Scientist: A cysteine, the only one in the chain, sits on a strand beside a helix in our target, an Lrp/AsnC family leucine-responsive transcriptional regulator from Thermomonospora. The binder is a nanobody, numbered sequentially along its chain.

The target sequence: MRAQIAVVDPAAAGRPLTMIVTVEIDRRGPQDPAALDRWLAAEPAVQQAWQVAGDADYTLVATARDAAGYRAFLRRLVAENPAVVRCRSGMVLETVKRGLAVPVEDD

The starting nanobody: QVQLQESGGGLVQPGGSLRLSCAASGSGFIVDYMGWYRQAPGKQREPVAISFSDGSTRYAEPVKGRFTISRDNAQNKVYLQMNSLKPEDTAVYYCWLFGESDWRASWGQGTQVTVSS

Folding the sequences together gives this model.
């Protein structure tokens, strides 16, 4: 077991807006790739972040109070991380499943 | 896609001034974010001055009071007036545009600014 954490409903914490964000970066540019990783790890609006294979380079789960809060987050992301070349946003309309549990294999 | 072309860089003595210019073609500027970033040798590219679509501006602390960003929407240009230049300002300066409607970045090729005696 790596940690015990409370799983809080984002709406109850005053952050009812959840966004799925995809981020494309310029991998051939001069930026240290680790800089974006550190930024994402430290950013409170980012609940989860992964480097992914495919057309995008990162997938994020971000929370915000409202649309204005989400725009402010995007402004910080793109202004402070010049490696970012594009973002796409998907608003979560309904949470079907949200958790950290993984199945444990038995013999 | 927006194309960006910088000009106005060069060699200048400490305390001098330069005015950078960036011409954009393609999308309109009225709703897009525009700015200037810089990169010194061995350093990460960093924001210098940004003009947001609502007319607000942001400056990096080392340049506040010395640099001024401005826009000419009729000519699709953005400018960076750099006064009281210091050796620490030596870098390649890049014009940057971020499309608010499509959330896509565009970068210029950069213009060298060297501040040296």
């Amino acid at each position: 077991m790596r940690a015990q954490i409370a799983v809080v409903d984002p709406a109850a914490a005053g952050r009812p807006l959840t966004m799925i964000v995809t981020v494309e970066i310029d991998r051939r540019g001069p930026q240290d790739p680790a800089a974006l990783d550190r930024w994402l790890a430290a950013e409170p609006a980012v609940q989860q972040a992964w480097q992914v294979a495919g057309d995008a380079d990162y997938t994020l789960v971000a929370t915000a109070r409202d649309a204005a809060g989400y725009r402010a987050f995007l402004r910080r992301l793109v202004a402070e991380n010049p490696a970012v070349v594009r973002c796409r946003s998907g608003m979560v309309l309904e949470t079907v499943k949200r958790g950290l549990a993984v199945p444990v294999e038995d013999d | 896609q927006v194309q960006l072309q910088e000009s106005g860089g060069g060699l200048v003595q400490p305390g001098g001034s330069l005015r950078l210019s960036c011409a954009a073609s393609g999308s309109g500027f009225i709703v897009d974010y525009m700015g200037w970033y810089r990169q010194a040798p061995g350093k990460q590219r960093e924001p210098v001055a940004i003009s947001f679509s609502d007319g607000s501006t942001r400056y990096a602390e080392p340049v506040k009071g010395r640099f001024t960003i401005s826009r000419d929407n009729a000519q699709n240009k953005v400018y960076l007036q750099m006064n009281s230049l210091k050796p620490e300002d030596t870098a390649v300066y890049y014009c940057w545009l971020f499309g608010e409607s499509d959330w896509r970045a565009s970068w210029g090729q950069g213009t060298q600014v060297t501040v040296s005696s």

Colleague: The structures are models, so every effect on binding is a prediction too. The starting design has no dependable docking position. We compare each mutant with the template, meaning the best design so far.

Scientist: Would the R58N/A105V mutant be predicted to bind less well than the template?

Colleague: Yes, less well. It removes a positive charge from CDR2 and adds a branched side chain to CDR3. Neither design docks convincingly, so contacts offer no explanation.

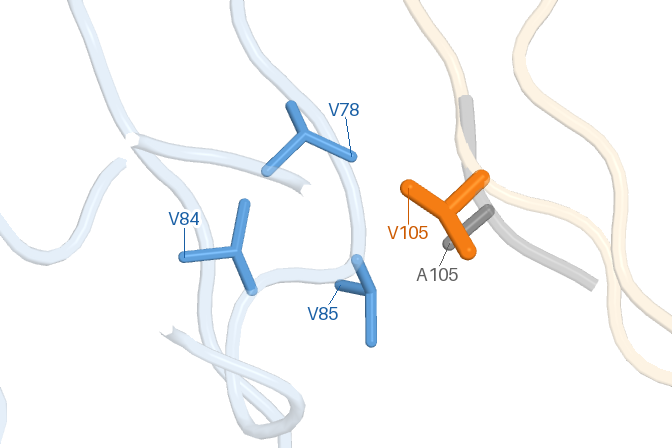
A105V near target V78, V84 and V85, with the old side chain gray, the new one orange and target residues blue, as in the other close-ups. These views use one predicted model apiece and draw its polar contacts as dashes; a bond that most other predictions lack is treated as absent in the text.

Scientist: Gain, loss or no change from F98V?

Colleague: A predicted loss. Valine offers much less nonpolar surface than the ring it replaces in CDR3. That may matter, but the placement is too uncertain to say.

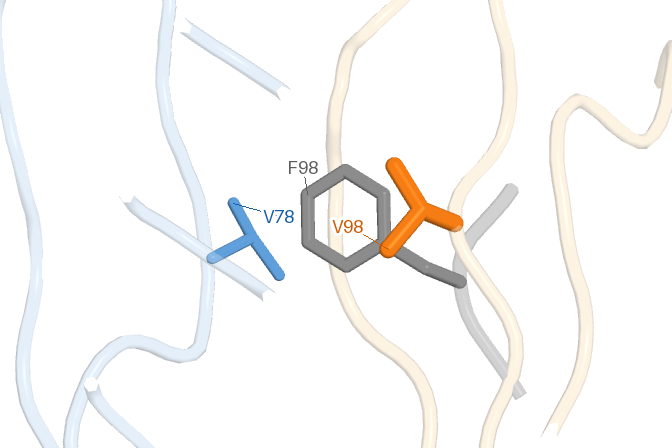
F98V with target V78.

Scientist: Is I50V/R58G/E100Y an upgrade or a downgrade?

Colleague: A downgrade in the models. Two CDR2 side chains shrink, and a CDR3 acid becomes aromatic. The nanobody still finds no settled position.

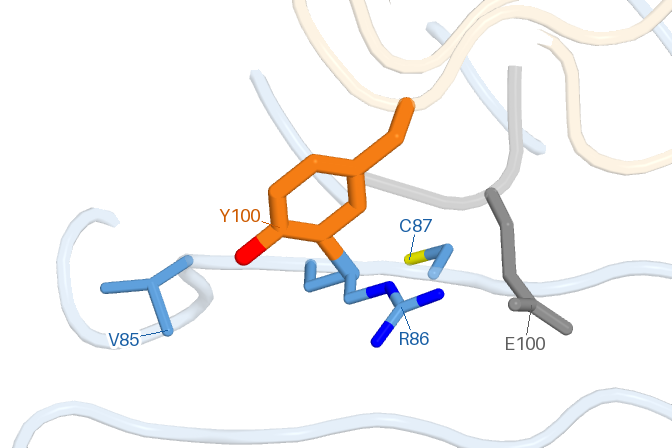
E100Y near target V85, R86 and C87, with the old binder laid onto the new pose.

Scientist: Does I50T/D102H/R104I damage binding?

Colleague: It does; predicted binding suffers. CDR2 becomes more polar and CDR3 gives up two charged residues, but with the docking unresolved I can't single out a cause. The starting design remains the template.

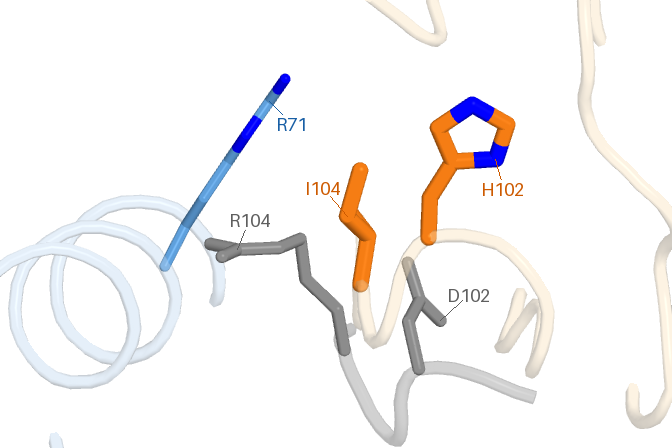
R104I and D102H near target R71, with the old binder laid onto the new pose.

Scientist: Is binding enhanced by S56A/F98W?

Colleague: Yes, greatly, by the prediction, and this becomes the template. A well-defined complex emerges. The binder's W98 lies against target V78 on the helix and the stretch V84, V85, R86 and C87, while its A56 in CDR2 only grazes target R75. The broad indole plausibly spans helix and strand better than phenylalanine, which fits the loss with valine, though the two replacements aren't tested separately.

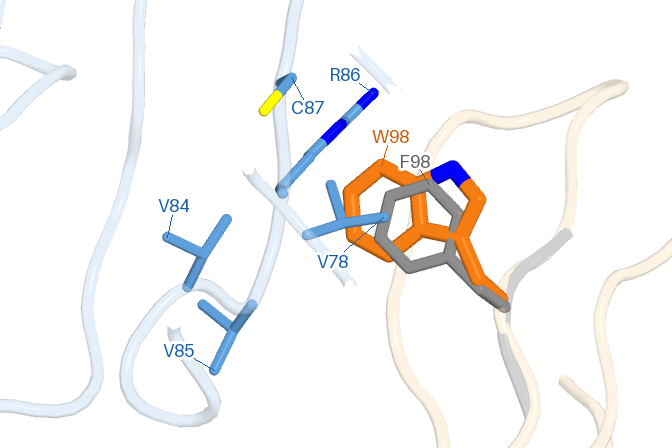
F98W with target V78, V84, V85, R86 and C87.

Scientist: Does Y33F disrupt association with the target?

Colleague: Yes, severely, in the models. The binder's Y33 in CDR1 rests on target R75 and V78, and with phenylalanine the docking becomes unreliable. Only a hydroxyl is removed, and it has no evident hydrogen bond to the target, so the contacts don't explain so large a drop. Perhaps the position needs extra reach or some polarity.

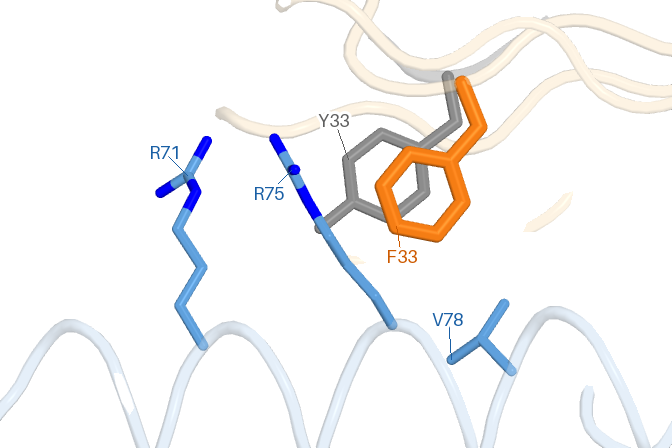
Y33F with target R71, R75 and V78.

Scientist: Would D54E/E100N/R104A bind less well than the template?

Colleague: Yes, it is expected to bind far less well. In the template, binder D54 forms a salt bridge with target R75, and binder E100 forms another with R71. Binder R104 leans on target R86, despite the positive charges there and on R88. The mutant lengthens one acid, neutralizes the other and truncates the arginine, and no clear pose survives. Any relief from repulsion seems insufficient to compensate.

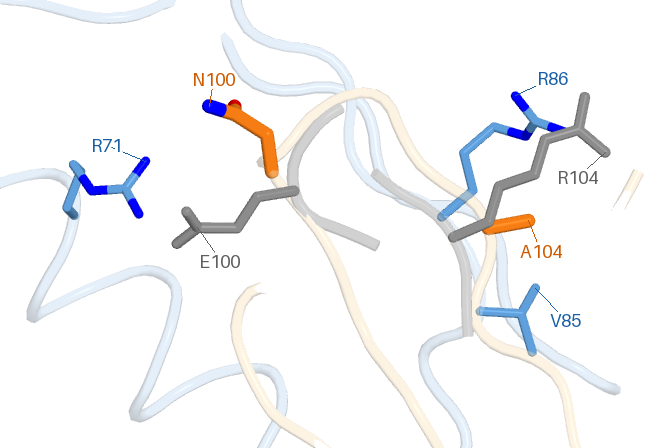
R104A and E100N with target R71, V85 and R86.

Scientist: Gain, loss or no change from D54N/R58K?

Colleague: A large predicted loss. The template pairs binder D54 with target R75 and binder R58 with target E80, whereas the mutant has no trustworthy placement. Lysine keeps its charge and asparagine cannot form a salt bridge, so I suspect position 54, but either could be responsible.

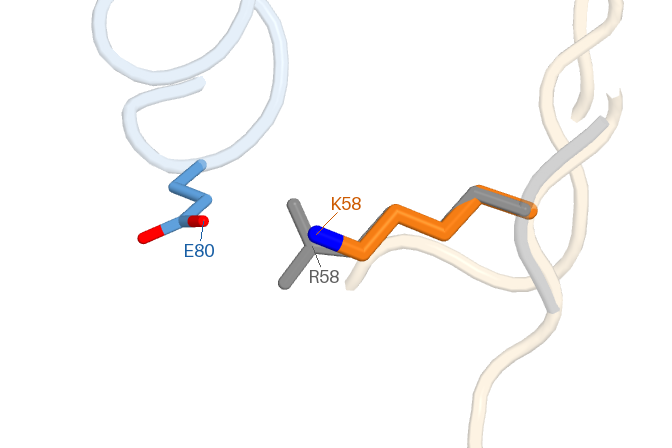
R58K with target E80.

Scientist: Upgrade or downgrade for D32S/Y33W/R58L?

Colleague: A computed upgrade, and our new template. The binder's W33 covers target R75 and V78 as tyrosine did, while its position 32 makes no lasting contact before or after. L58 gives up the salt bridge to target E80 and just brushes A79, and the binder's framework Y37 now settles against A79. So that salt bridge is dispensable here. A larger ring with a polar NH may suit position 33, consistent with the phenylalanine result, but the three replacements share the credit.

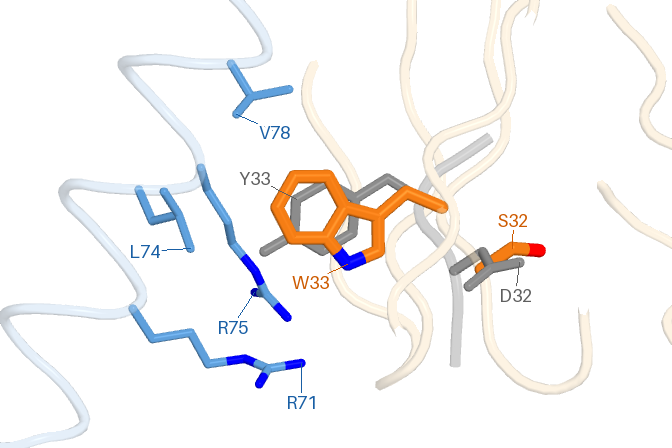
Y33W and D32S with target R71, L74, R75 and V78.

Scientist: Does F52Y/D54T damage binding?

Colleague: It does; modelled binding declines. Either ring at binder position 52 lies against target R75, but T54 offers that arginine only a hydrogen bond in place of a salt bridge. Binder Y37 also leaves target A79, while binder W103 gains packing against C87, R88 and S89. The lost charge pairing may outweigh that added contact.

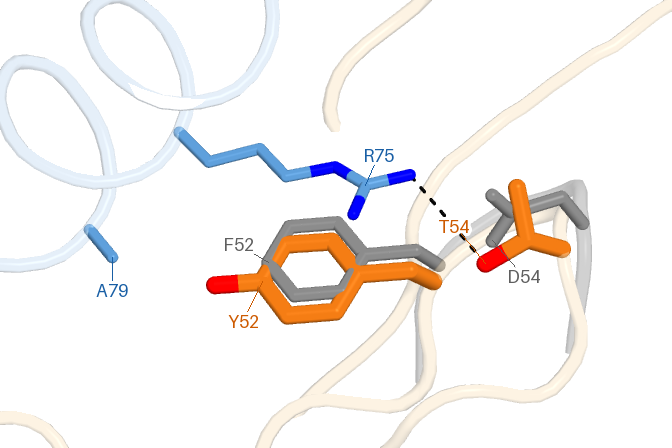
F52Y and D54T with target R75 and A79.

Scientist: Is binding enhanced by I50Y/W98L?

Colleague: No, the prediction has it sharply diminished. Binder I50 normally sits on target A79, and W98 bridges the helix and strand. The mutant loses that defined arrangement. Tyrosine could crowd the first spot, and leucine, though hydrophobic, probably covers too little of the second.

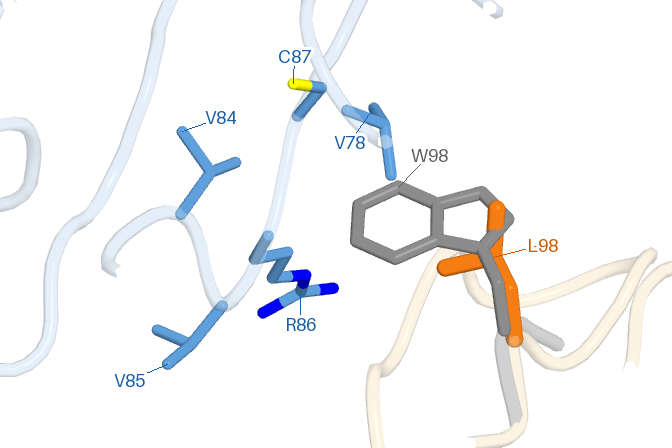
W98L with target V78, V84, V85, R86 and C87, the mutant laid onto the earlier design's pose.

Scientist: Does W98N/E100D/A105P disrupt association?

Colleague: Yes, the models show heavy disruption, with no reliable docking. Binder E100 has no persistent contact in this template, but the other two positions do. Asparagine is a small, polar substitute for W98 on a valine-rich patch. Binder A105 packs against target V85 and shares a backbone hydrogen bond with it, and proline, lacking an amide hydrogen and restricting the backbone, could spoil that pairing.

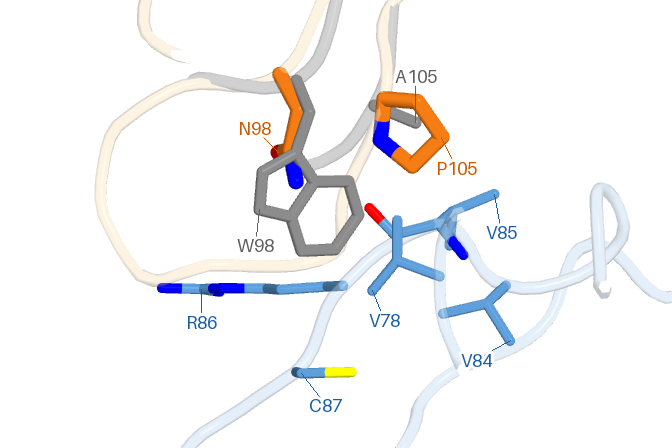
W98N and A105P with target V78, V84, V85, R86 and C87, the mutant laid onto the earlier design's pose.

Scientist: Would W96I/E100L/R104K bind less well than the template?

Colleague: Yes, far less well, as computed. Binder W96 presses on target V78 and binder R104 on R86, while E100 is largely free. The mutant has no settled pose. Lysine preserves the charge, so my guess is lost packing, from the smaller isoleucine or the missing flat guanidinium group.

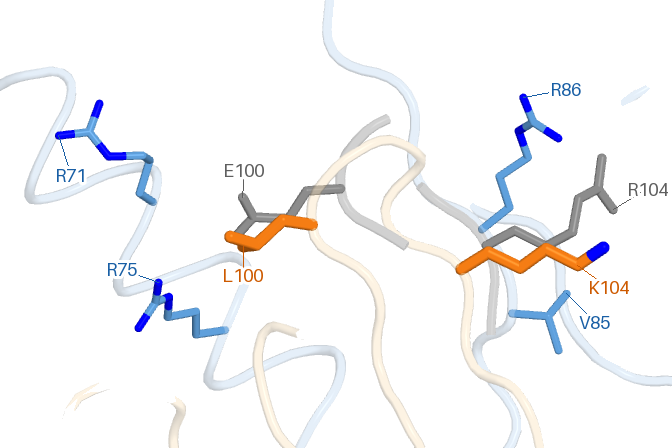
R104K and E100L with target R71, R75, V85 and R86.

Scientist: Gain, loss or no change from I50V/D54P/A56G?

Colleague: A large loss in predicted binding, although it still docks. Binder V50 hardly reaches target A79, P54 trades the R75 salt bridge for a backbone hydrogen bond, and G56 loses alanine's faint touch on R75. Binder Y37 comes off A79 and W98 off V84. New contacts, binder F52 against A79 and a backbone hydrogen bond between binder D102 and target R86, apparently don't make up for the looser hold on the helix.

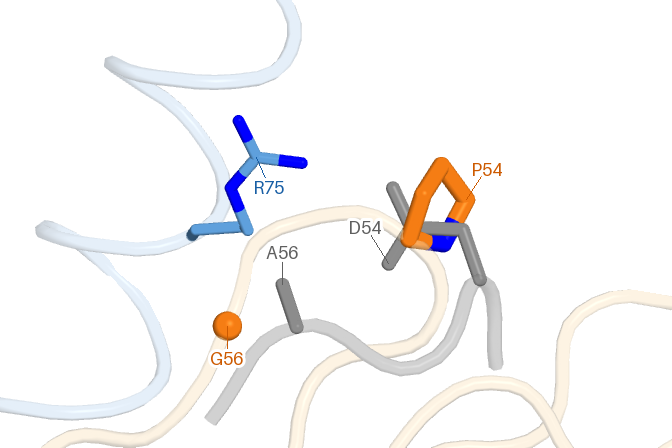
D54P and A56G with target R75.

Scientist: Is A56W/E100D/R104D an upgrade or a downgrade?

Colleague: A steep downgrade in the models, leaving the placement uncertain. An acid at binder position 104 might seem a natural partner for target R86, but aspartate is short and may sacrifice the arginine's packing. Tryptophan also adds bulk where binder A56 only skims R75, and the free acid at 100 shortens. The effects can't be separated.

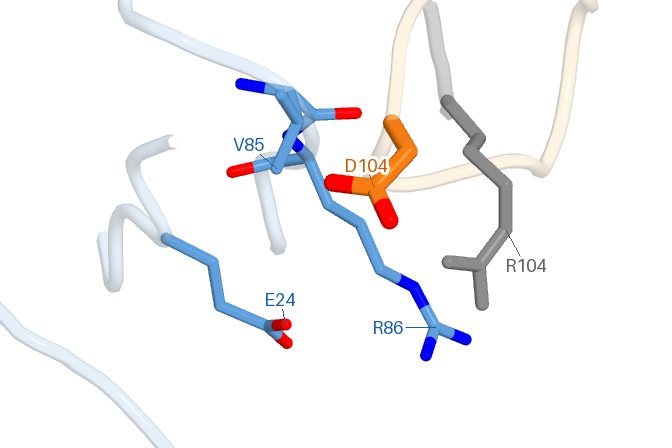
R104D with target E24, V85 and R86, the mutant laid onto the earlier design's pose.

Scientist: Does W103G damage binding?

Colleague: It doesn't; predicted binding improves, and this becomes the template. Binder W103 packs against target L74 and makes a backbone hydrogen bond with C87. Glycine gives up the packing and keeps the bond. The contacts alone don't account for the gain, but less bulk or a freer backbone may let CDR3 lie more comfortably along the strand.

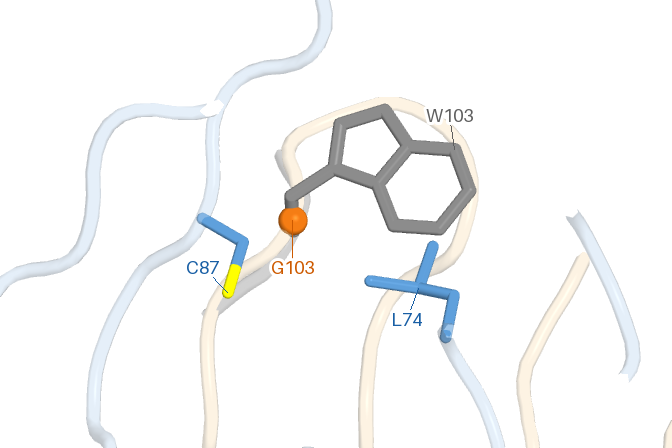
W103G with target L74 and C87.

Scientist: Is binding enhanced by V31A/S101N/D102T?

Colleague: No, it is predicted to be essentially unaltered, so the template stays. Binder positions 31 and 101 have no consistent contact in either form, and position 102 only skirts target R86 and C87 as aspartate or threonine.

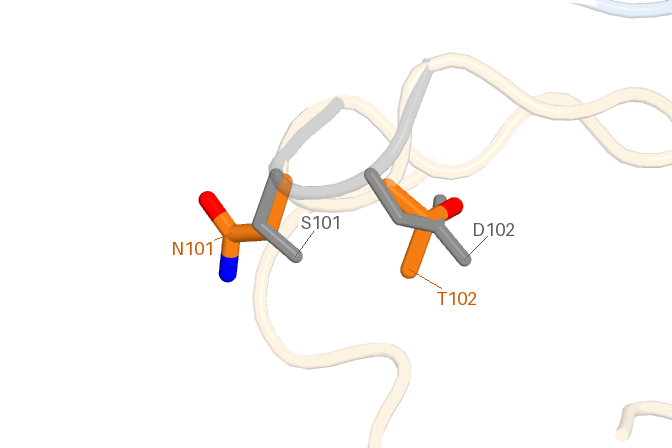
D102T and S101N, with no target residue close enough to draw.

Scientist: Does T57L/D102T disrupt association?

Colleague: No, modelled association is about the same, and the template stays. Binder position 57 in CDR2 remains clear of the target, and 102 again makes only glancing contact with R86 and C87. Its negative charge seems to contribute little.

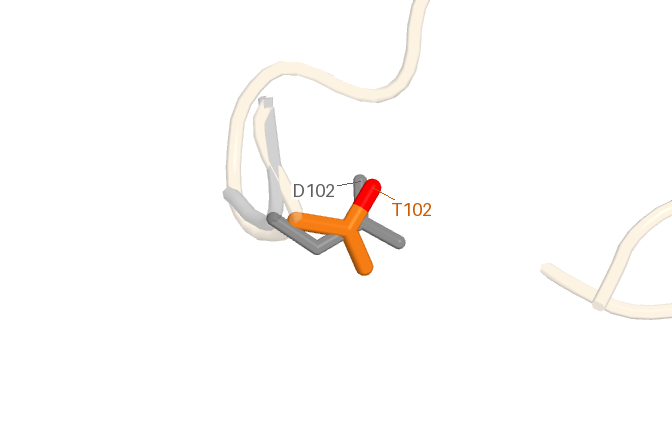
D102T, with no target residue close enough to draw.

Scientist: Which design comes out best overall?

Colleague: The one carrying D32S/Y33W/S56A/R58L/F98W/W103G. It has a confidently modelled interface and is predicted to bind far better than the start.

Its sequence: QVQLQESGGGLVQPGGSLRLSCAASGSGFIVSWMGWYRQAPGKQREPVAISFSDGATLYAEPVKGRFTISRDNAQNKVYLQMNSLKPEDTAVYYCWLWGESDGRASWGQGTQVTVSS

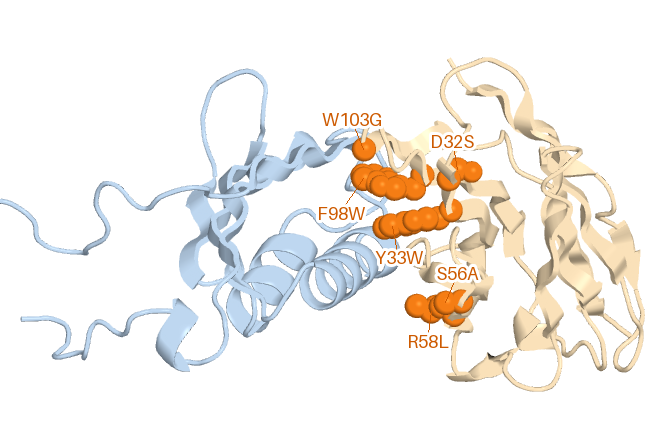
The whole final complex, with the target pale blue, the binder pale orange and side chains that differ from the start as orange spheres.

Scientist: What does this target want from a binder?

Colleague: The predictions favor broad aromatic coverage of its helix and neighboring strand. Binder W98 spans target V78 and V84 through C87, W96 also covers V78, and W33 lies over L74, R75 and V78. Target R75 takes a ring from binder F52 and a salt bridge from D54, while A79 accommodates the hydrophobic I50.

Along the strand, they favor backbone pairing, binder G103 with target C87 and A105 with V85, with R104 resting on R86 despite the shared charge. The framework contributes too, though no mutant probes it. Binder Y37 hydrogen-bonds to the backbone of target A79 and joins W107 against P82, while binder Q39, Q44 and R45 meet the target's P30, Q31 and D32 loop.

The models argue against a smaller side chain at binder position 98, phenylalanine at 33 and tryptophan at 103. Every mutant replacing D54 or R104 also fares worse, though always alongside other replacements, so both are prudent to keep. Positions 31, 57, 101 and 102 appear to tolerate the changes tried.